# Antibody substitutions at a loop and helix surface of a Vibrio helicase

A site that mixes charged loop residues with partly hydrophobic helices asks for several kinds of chemistry at once. Charges and backbone groups need partners to replace the water they lose on binding, while nonpolar side chains need a surface of matching shape. The site studied here, on the replicative DNA helicase of Vibrio, posed this problem to an antibody Fv.

Target sequence, possibly a single domain of the helicase: MATETMMKRKRSRLPPHSLEAEVNLLSGLLYNQTAWPELSSQLHRTLFYGQLHREVFDALAALFTFHREVSFQMLSDELRKRDADAQYYQLQELERYQINAASVTRYAEIVIERYQQREAWFAEHEGY

Starting Fv: VH: QVQLVQSGAEVKKPGASVKVSCKASGYTFTRYDINWMRQAPGQGLEWMGWIDPEDGETTYADKFQGRVTFTLDTSISTAYMELSRLRSDDTAVYYCARIGGSEGGEAFAYWGQGTLVTVSS VL: DVVMTQSPLSLPVTLGQPASISCRSSQSLLDSNENTQLHWYLQKPGQSPQLLIYLKSFRASGVPDRFSGSGSGTDFTLKISRVEAEDVGVYYCMQNVDDPSTFGQGTKLEIK

This is the structural model for those sequences.
Amino acid sequence: MATETMMKRKRSRLPPHSLEAEVNLLSGLLYNQTAWPELSSQLHRTLFYGQLHREVFDALAALFTFHREVSFQMLSDELRKRDADAQYYQLQELERYQINAASVTRYAEIVIERYQQREAWFAEHEGY
Amino acid sequence: QVQLVQSGAEVKKPGASVKVSCKASGYTFTRYDINWMRQAPGQGLEWMGWIDPEDGETTYADKFQGRVTFTLDTSISTAYMELSRLRSDDTAVYYCARIGGSEGGEAFAYWGQGTLVTVSS
Amino acid sequence: DVVMTQSPLSLPVTLGQPASISCRSSQSLLDSNENTQLHWYLQKPGQSPQLLIYLKSFRASGVPDRFSGSGSGTDFTLKISRVEAEDVGVYYCMQNVDDPSTFGQGTKLEIK
Repeated sequence: MATETMMKRKRSRLPPHSLEAEVNLLSGLLYNQTAWPELSSQLHRTLFYGQLHREVFDALAALFTFHREVSFQMLSDELRKRDADAQYYQLQELERYQINAASVTRYAEIVIERYQQREAWFAEHEGY
Repeated sequence: QVQLVQSGAEVKKPGASVKVSCKASGYTFTRYDINWMRQAPGQGLEWMGWIDPEDGETTYADKFQGRVTFTLDTSISTAYMELSRLRSDDTAVYYCARIGGSEGGEAFAYWGQGTLVTVSS
Repeated sequence: DVVMTQSPLSLPVTLGQPASISCRSSQSLLDSNENTQLHWYLQKPGQSPQLLIYLKSFRASGVPDRFSGSGSGTDFTLKISRVEAEDVGVYYCMQNVDDPSTFGQGTKLEIK
């Protein structure tokens, strides 16, 4: 049963991270943009484990600096300017994750928690 | 550019051993597990196990426990798979693969080209 | 061991038409980090497998947007919105939430 006493699993060989929570957070920021001024002081690129998620965050942060509203197309254009290979998967994945405003804060909490766990993990795993 | 380059094809007799090498480049070798798979002719993929280059920890699939050994030479960024007491049904293409990390998670994002091992009497 | 069951095992498709491949696991693939450890690979004729989709729905680098992954619980689907000639090969789903990592039986996609 999923609620049994936790067994330590050796399967995950990577630092703590949740790529699903990261994409949900980024989608939530794009599609519920009133969350940006509420959360932006807590967010920075290093919270994200996914390399592309870091690039999406940087692009969103840059666009929000100069625009009151950011469209999916504006994000796509900004990502192209930053990388000739425009990380194609990522734009469509943002659209698939239909995030309401109430969930955006929860995903930010998860991403921050995994970051903190990941920092502790790095302290114990030389060479990362 | 992450690359995994494997040793060449081998022909062996039943009862012998084979050692396949997997030389990694384009990343810090100790950072990611190396997984080993095989594929018999016309068949699907079968996982054999993994080795952690950081500390040498290994896990072997039960089917291969006692016959397979994974080793490393970190000075040349190379992993090895040795399979002993070969049988004709060990004829397969053997693959090494690395997990993706920030661009692929724990999926096998990078694969070697494969090494055909033929076991025939 | 986690059993991965694919259907269909043979998939002839008319060029330009959609295709869908099902994968069912014998247990949940959600790990302790809340990642869904379900991945899809394509093995084109004469080649090594290549990663298509990881963590249920993330496309690997260079994979066209006509490929998409979805699913929940123990049921997962790979879709190709319009099949092209270069899509021919064998598709495998895989889990690695638990050792041993296990693959589905493979789905051979052919142009009819």

Each outcome below was judged from a predicted structure of the complex, so contacts and effects alike were computed rather than measured. The prefixes H: and L: mark the antibody's heavy and light chains, each numbered sequentially; residues without a prefix belong to the target.

In the starting model, the heavy chain lay against the target's N-terminal loop. H:D33 and H:W50 met R13, H:Y32 and H:I99 touched L14, and H:E106 hydrogen-bonded to S12. The light chain covered the start of the following helix, where L:N35 bonded to the backbone, L:T36 and L:K56 engaged E20, and L:L55 and L:F58 rested on L19. Every mutant was made from, and compared with, the best design so far.

## H:E57M

Replacing glutamate with methionine at H:57, in CDR-H2, was computed to be neutral. Neither side chain made a lasting contact with the target, so although the pose shifted, there was no evident interaction at this position to lose or improve. The starting design was retained.

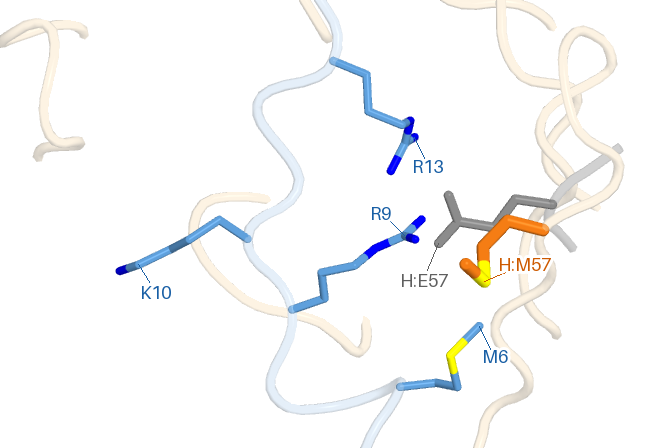
H:E57M, with the old side chain in gray, the new one in orange, and target residues M6, R9, K10 and R13 in blue. Only one of the repeated predictions is pictured each time, with dashes for its possible hydrogen bonds; the text follows the consensus of the predictions, so the two can differ.

## H:G104E

The CDR-H3 substitution H:G104E was computed to be favorable and was carried forward. The glycine had no consistent contact, and the glutamate only grazed L19, which hardly explained the gain. The clearer changes lay in CDR-L1: L:N33 reached R114, L:N35 hydrogen-bonded to S18, and L:T36 added a backbone hydrogen bond to E20. Replacing glycine restricts a loop's flexibility, so the substitution may have acted indirectly, by altering how the Fv sat on the target.

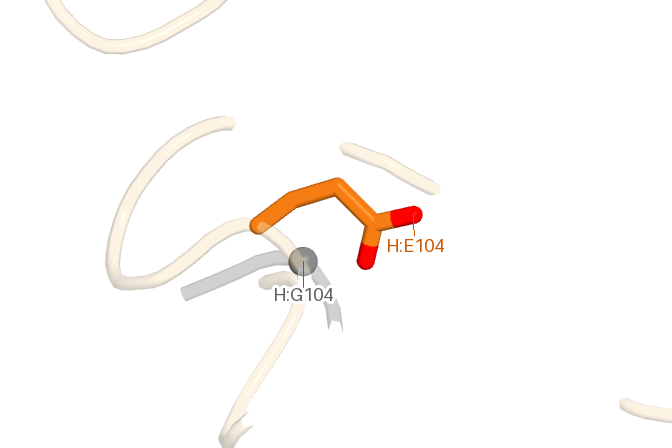
H:G104E, with no target residue near enough to be drawn.

## L:A60F

L:A60F, in CDR-L2, was computed to be unfavorable and was discarded. Neither alanine nor phenylalanine engaged the target steadily. Elsewhere, H:E106 lost its packing against L14, while H:E103 gained a hydrogen bond to the Q51 backbone and L:N33 touched H17. These scattered changes offered no clear explanation.

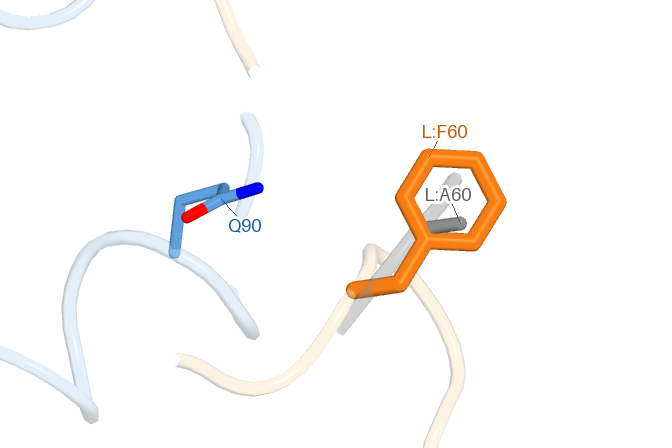
L:A60F, shown with target residue Q90.

## H:I99R + L:L55H

Together, H:I99R in CDR-H3 and L:L55H in CDR-L2 were computed to be unfavorable, and neither was kept. The new side chains met the same leucines as the old ones, L14 and L19 respectively, but each pairing now set a charged or polar group against a hydrocarbon. H:D33 also lost its salt bridge to R13 and L:N35 its contacts with S18, although H:E106 reached H17. A poorer hydrophobic match was a plausible cause, but the cost could not be assigned to either substitution.

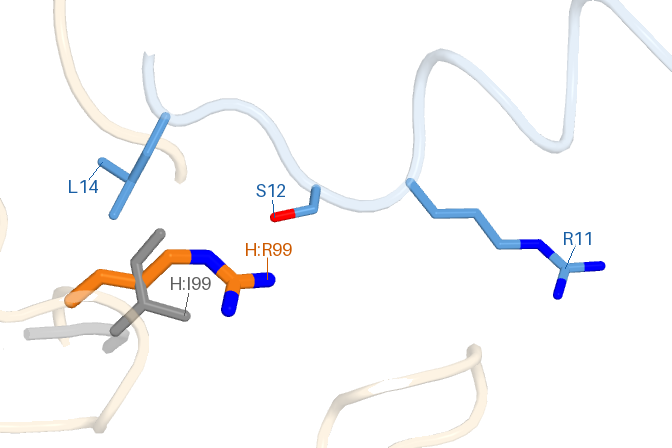
H:I99R beside target residues R11, S12 and L14.

## H:E57M in the H:G104E background

Tried again with H:G104E in place, H:E57M was once more computed to be neutral and was left out. This time the glutamate had a salt bridge to R13, which methionine exchanged for packing against R9. L:N33 also gained contact with H17, and H:R31 lost contact with Y128. Either these changes balanced, or the salt bridge contributed little, as is common for ion pairs exposed to water.

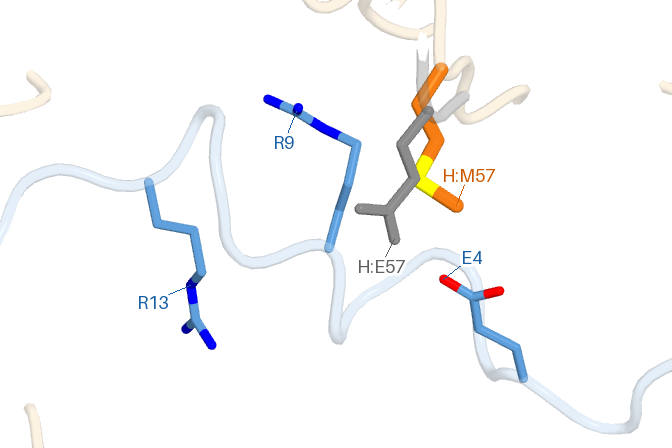
H:E57M among target residues E4, R9 and R13.

## H:S102T

No appreciable change was computed for H:S102T in CDR-H3, so serine stayed. Threonine preserved the contact with Y49 and added a hydrogen bond between its own backbone and that of Q51, while the salt bridge from H:E57 to R13 disappeared. The position appeared to accommodate an extra methyl group without net benefit.

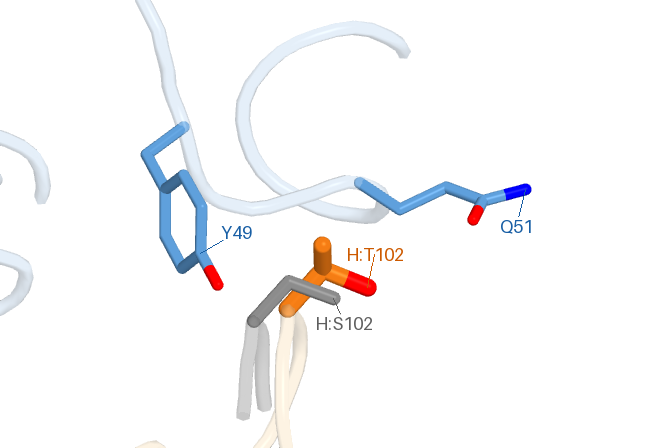
H:S102T next to target residues Y49 and Q51.

## L:E34Y

In CDR-L1, L:E34Y was computed to be favorable, and this mutant became the best design so far. The glutamate had offered only a backbone hydrogen bond to S18. Tyrosine kept that bond, laid its ring against A21, Y107 and I110, and hydrogen-bonded to Y107. Covering this largely nonpolar helical patch probably outweighed the accompanying losses at R13, which were the H:D33 salt bridge and packing by H:W50 and H:D52.

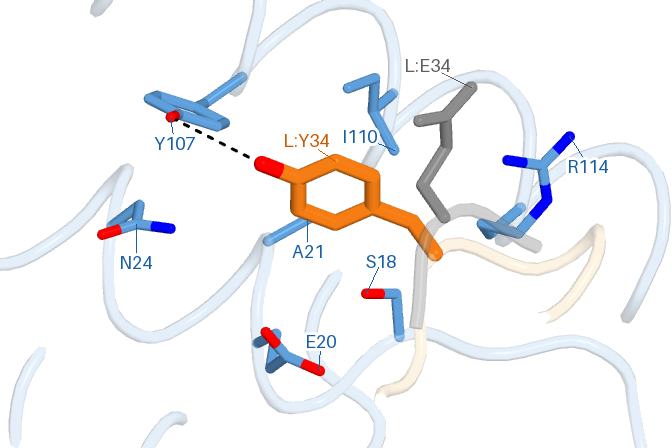
L:E34Y with surrounding target residues, including S18, A21, Y107 and I110.

## H:N35G + L:T36S

The pairing of H:N35G in CDR-H1 with L:T36S in CDR-L1 was computed to be unfavorable and was dropped. Position H:35 had no persistent target contact before or after. Serine at L:36 still hydrogen-bonded to E20 but lacked the backbone bond that threonine had also made. A new hydrogen bond from L:S57 to Y97 and a salt bridge from L:R59 to E93 did not compensate. The cost may have come from the reduced contact with E20, or from glycine loosening the heavy chain.

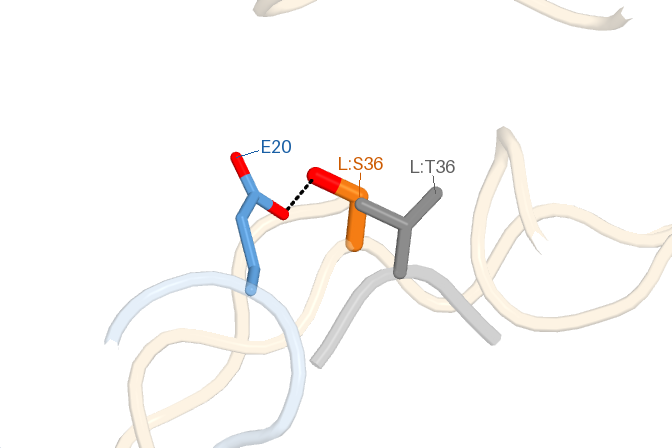
L:T36S beside target residue E20.

## H:D33Y + H:G105S

An unfavorable effect was computed for H:D33Y in CDR-H1 combined with H:G105S in CDR-H3, and both were set aside. Whereas the aspartate had only brushed R11 and R13, tyrosine lay against K10 and R11 and hydrogen-bonded to their backbone. Serine, like glycine, skimmed L14, and it also just reached H17. Hydrogen bonds appeared from L:S57 to Y97 and from L:N96 to R11. The added contacts did not account for the result; removing an acid near a basic loop, or a glycine from CDR-H3, may have carried a cost.

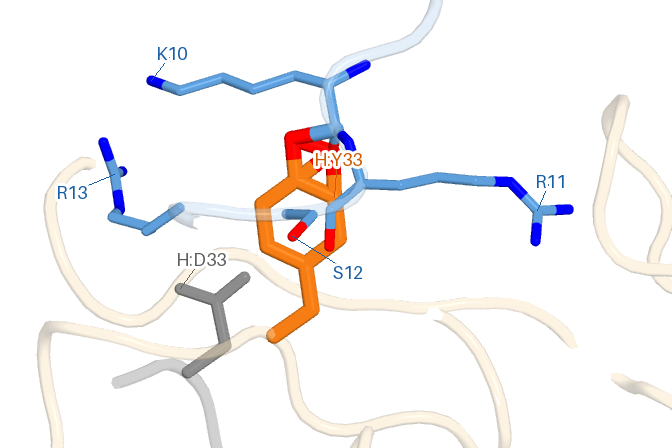
H:D33Y alongside target residues K10, R11, S12 and R13.

## H:E106N

The CDR-H3 mutant H:E106N was computed to be comparable to the best design so far and was not adopted. Asparagine kept the hydrogen bond to S12 but gave up the glutamate's packing against S12 and L14, while H:D52 regained contact with R13. This suggested that a shorter, uncharged hydrogen-bonding group was sufficient here.

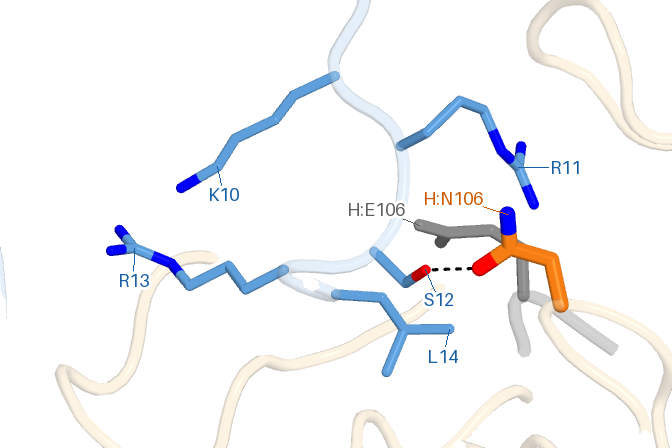
H:E106N with the target segment from K10 to L14.

## H:S102T + L:N35D

Combining H:S102T with the CDR-L1 substitution L:N35D was computed to be neutral, leaving the design unchanged. Threonine again met Y49 as serine had. The asparagine had bonded to the backbone of H17 and L19; aspartate bonded to S18 and to the backbone of L19 and E20. Aspartate suits the free backbone NH groups at the start of a helix, but here it also brought a negative charge close to E20. Meanwhile, H:D33 and H:W50 recovered their R13 contacts, and L:Y34 lost its bond to S18 and its packing with A21 and Y107. Gains and losses may have cancelled.

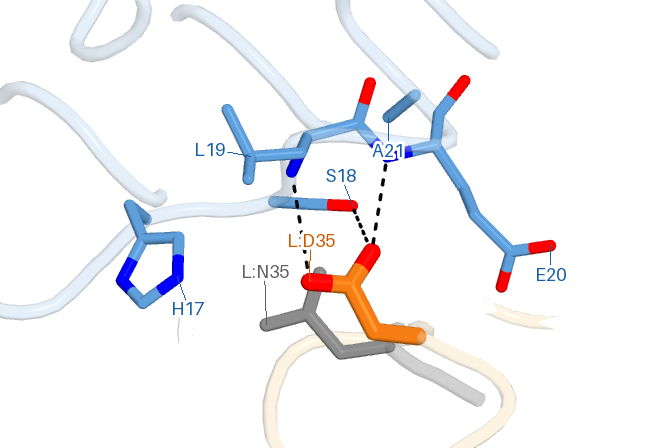
L:N35D with the target segment from H17 to A21.

## L:F58R

Arginine in place of L:F58, in CDR-L2, was computed to be unfavorable and was not retained. Phenylalanine had touched L19, V23 and Q90. Of these, arginine kept only V23, adding packing and a hydrogen bond with H53, while L:Y34 lost its packing with A21 and Y107. A charged group probably suited this partly hydrophobic surface poorly.

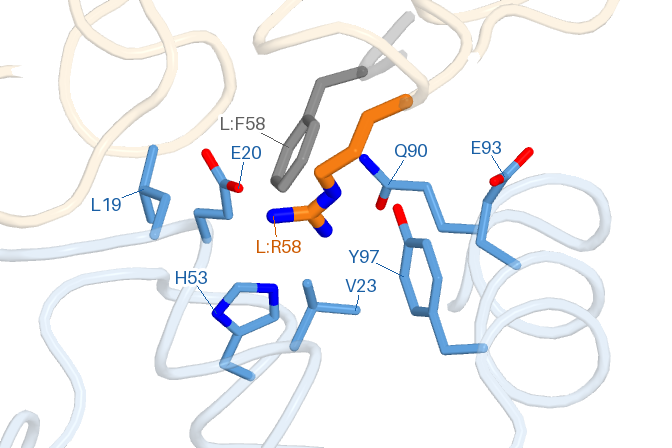
L:F58R among target residues including L19, V23, H53 and Q90.

## L:Y34F

Removing the tyrosine hydroxyl through L:Y34F was computed to make little difference, and tyrosine remained. Phenylalanine lost the hydrogen bond to Y107 but preserved the backbone bond to S18 and the packing against A21, Y107 and I110. Elsewhere, H:E54 bonded to Y128 and L:R59 paired with E93. The comparison pointed to the ring as the main source of the earlier gain at this position.

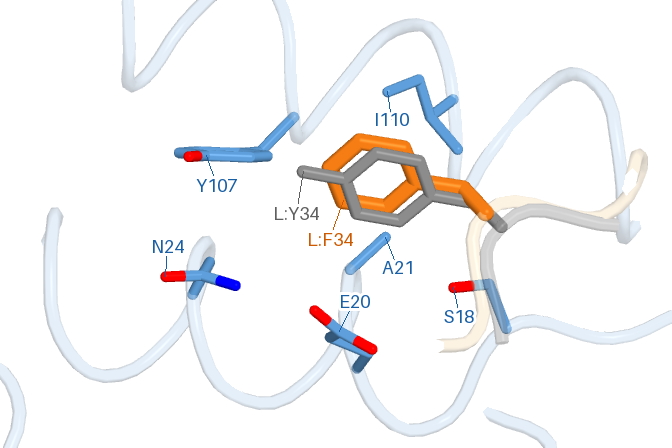
L:Y34F near target residues including S18, A21, Y107 and I110.

## L:N35H + L:K56H

The double substitution L:N35H + L:K56H, spanning CDR-L1 and CDR-L2, was computed to be strongly unfavorable and was rejected. Beforehand, L:N35 had bonded to the backbone of H17 and L19 and touched S18, and L:K56 had formed a salt bridge with E20. The mutant could not be placed reliably on the target, so its contacts were unknown. Histidine is bulkier than asparagine and, unlike lysine, mostly uncharged at neutral pH, so either substitution could have disrupted this polar network.

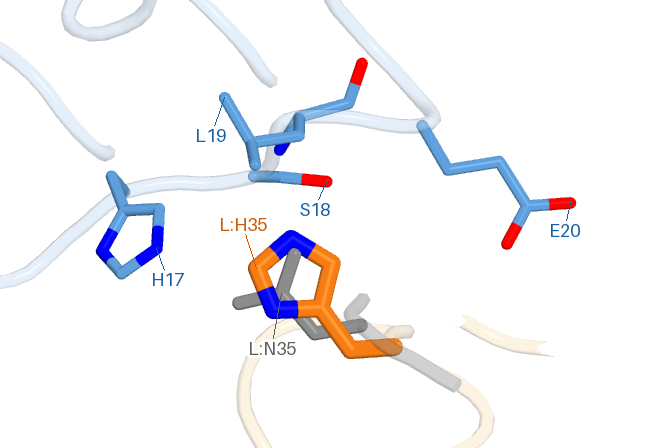
L:N35H with target residues H17, S18, L19 and E20.

## H:E106D + L:F58L

H:E106D in CDR-H3, together with L:F58L in CDR-L2, was computed to be favorable, and both were kept. Aspartate preserved the hydrogen bond and packing with S12 but no longer touched L14. Leucine stayed against V23 without reaching L19 or Q90. Around R13, H:W50 regained its packing, and H:D55 and H:E57 formed salt bridges. The smaller side chains may have let CDR-H2 settle against the basic loop, although neither substitution was tested alone.

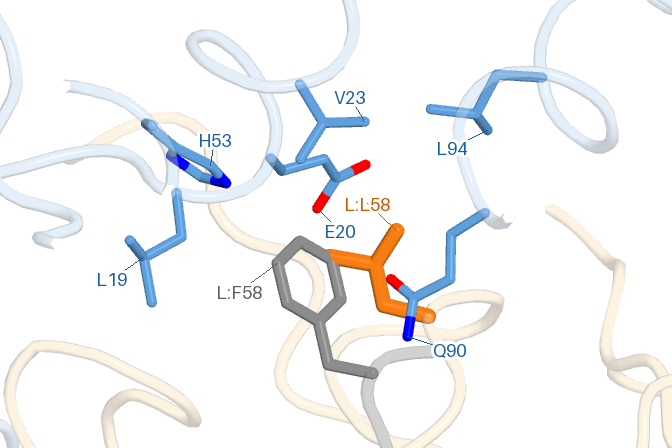
L:F58L among target residues including L19, V23 and Q90.

## The design carrying H:G104E + H:E106D + L:E34Y + L:F58L

The best design overall carried these four substitutions. It was computed to be far more favorable than the starting Fv, and its interface was predicted with confidence.

Final Fv: VH: QVQLVQSGAEVKKPGASVKVSCKASGYTFTRYDINWMRQAPGQGLEWMGWIDPEDGETTYADKFQGRVTFTLDTSISTAYMELSRLRSDDTAVYYCARIGGSEEGDAFAYWGQGTLVTVSS VL: DVVMTQSPLSLPVTLGQPASISCRSSQSLLDSNYNTQLHWYLQKPGQSPQLLIYLKSLRASGVPDRFSGSGSGTDFTLKISRVEAEDVGVYYCMQNVDDPSTFGQGTKLEIK

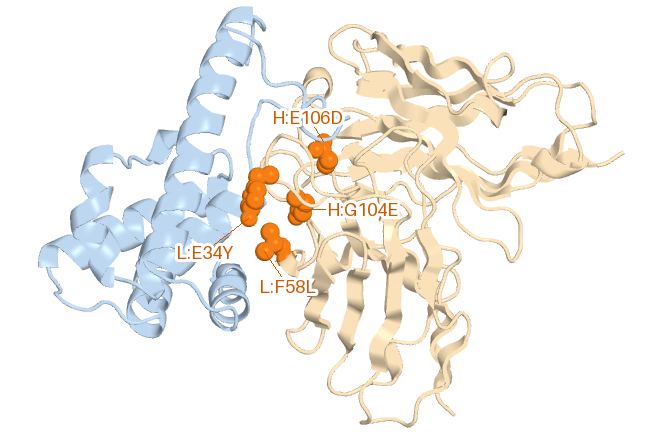
The whole final complex, with the target in pale blue, the Fv in pale orange, and side chains that differ from the start as orange spheres.

## What the predictions favored

At the start of the target helix, the predictions favored a compact polar network: a small hydrogen-bonding side chain at L:35, with L:T36 and L:K56 engaging E20. Around it they favored nonpolar cover, most clearly an aromatic ring at L:34 against A21, Y107 and I110, with or without a hydroxyl. The best design also placed aliphatic residues at L:58 against V23, L:55 against L19 and H:99 against L14.

The basic loop was matched mainly by acids. In the final model, H:D52, H:D55 and H:E57 surrounded R13 alongside H:W50, and L:D99 paired with R11, although the charge at H:57 had been dispensable in earlier backgrounds. A short hydrogen-bonding side chain at H:106 sufficed for S12, and glutamate was preferred to glycine at H:104 despite making little contact.

The predictions argued against arginine at L:58 and phenylalanine at L:60. As pairs only, they also disfavored charged or polar residues at H:99 and L:55, trimming H:N35 and L:T36, enlarging H:D33 and H:G105, and above all histidines at L:35 and L:56.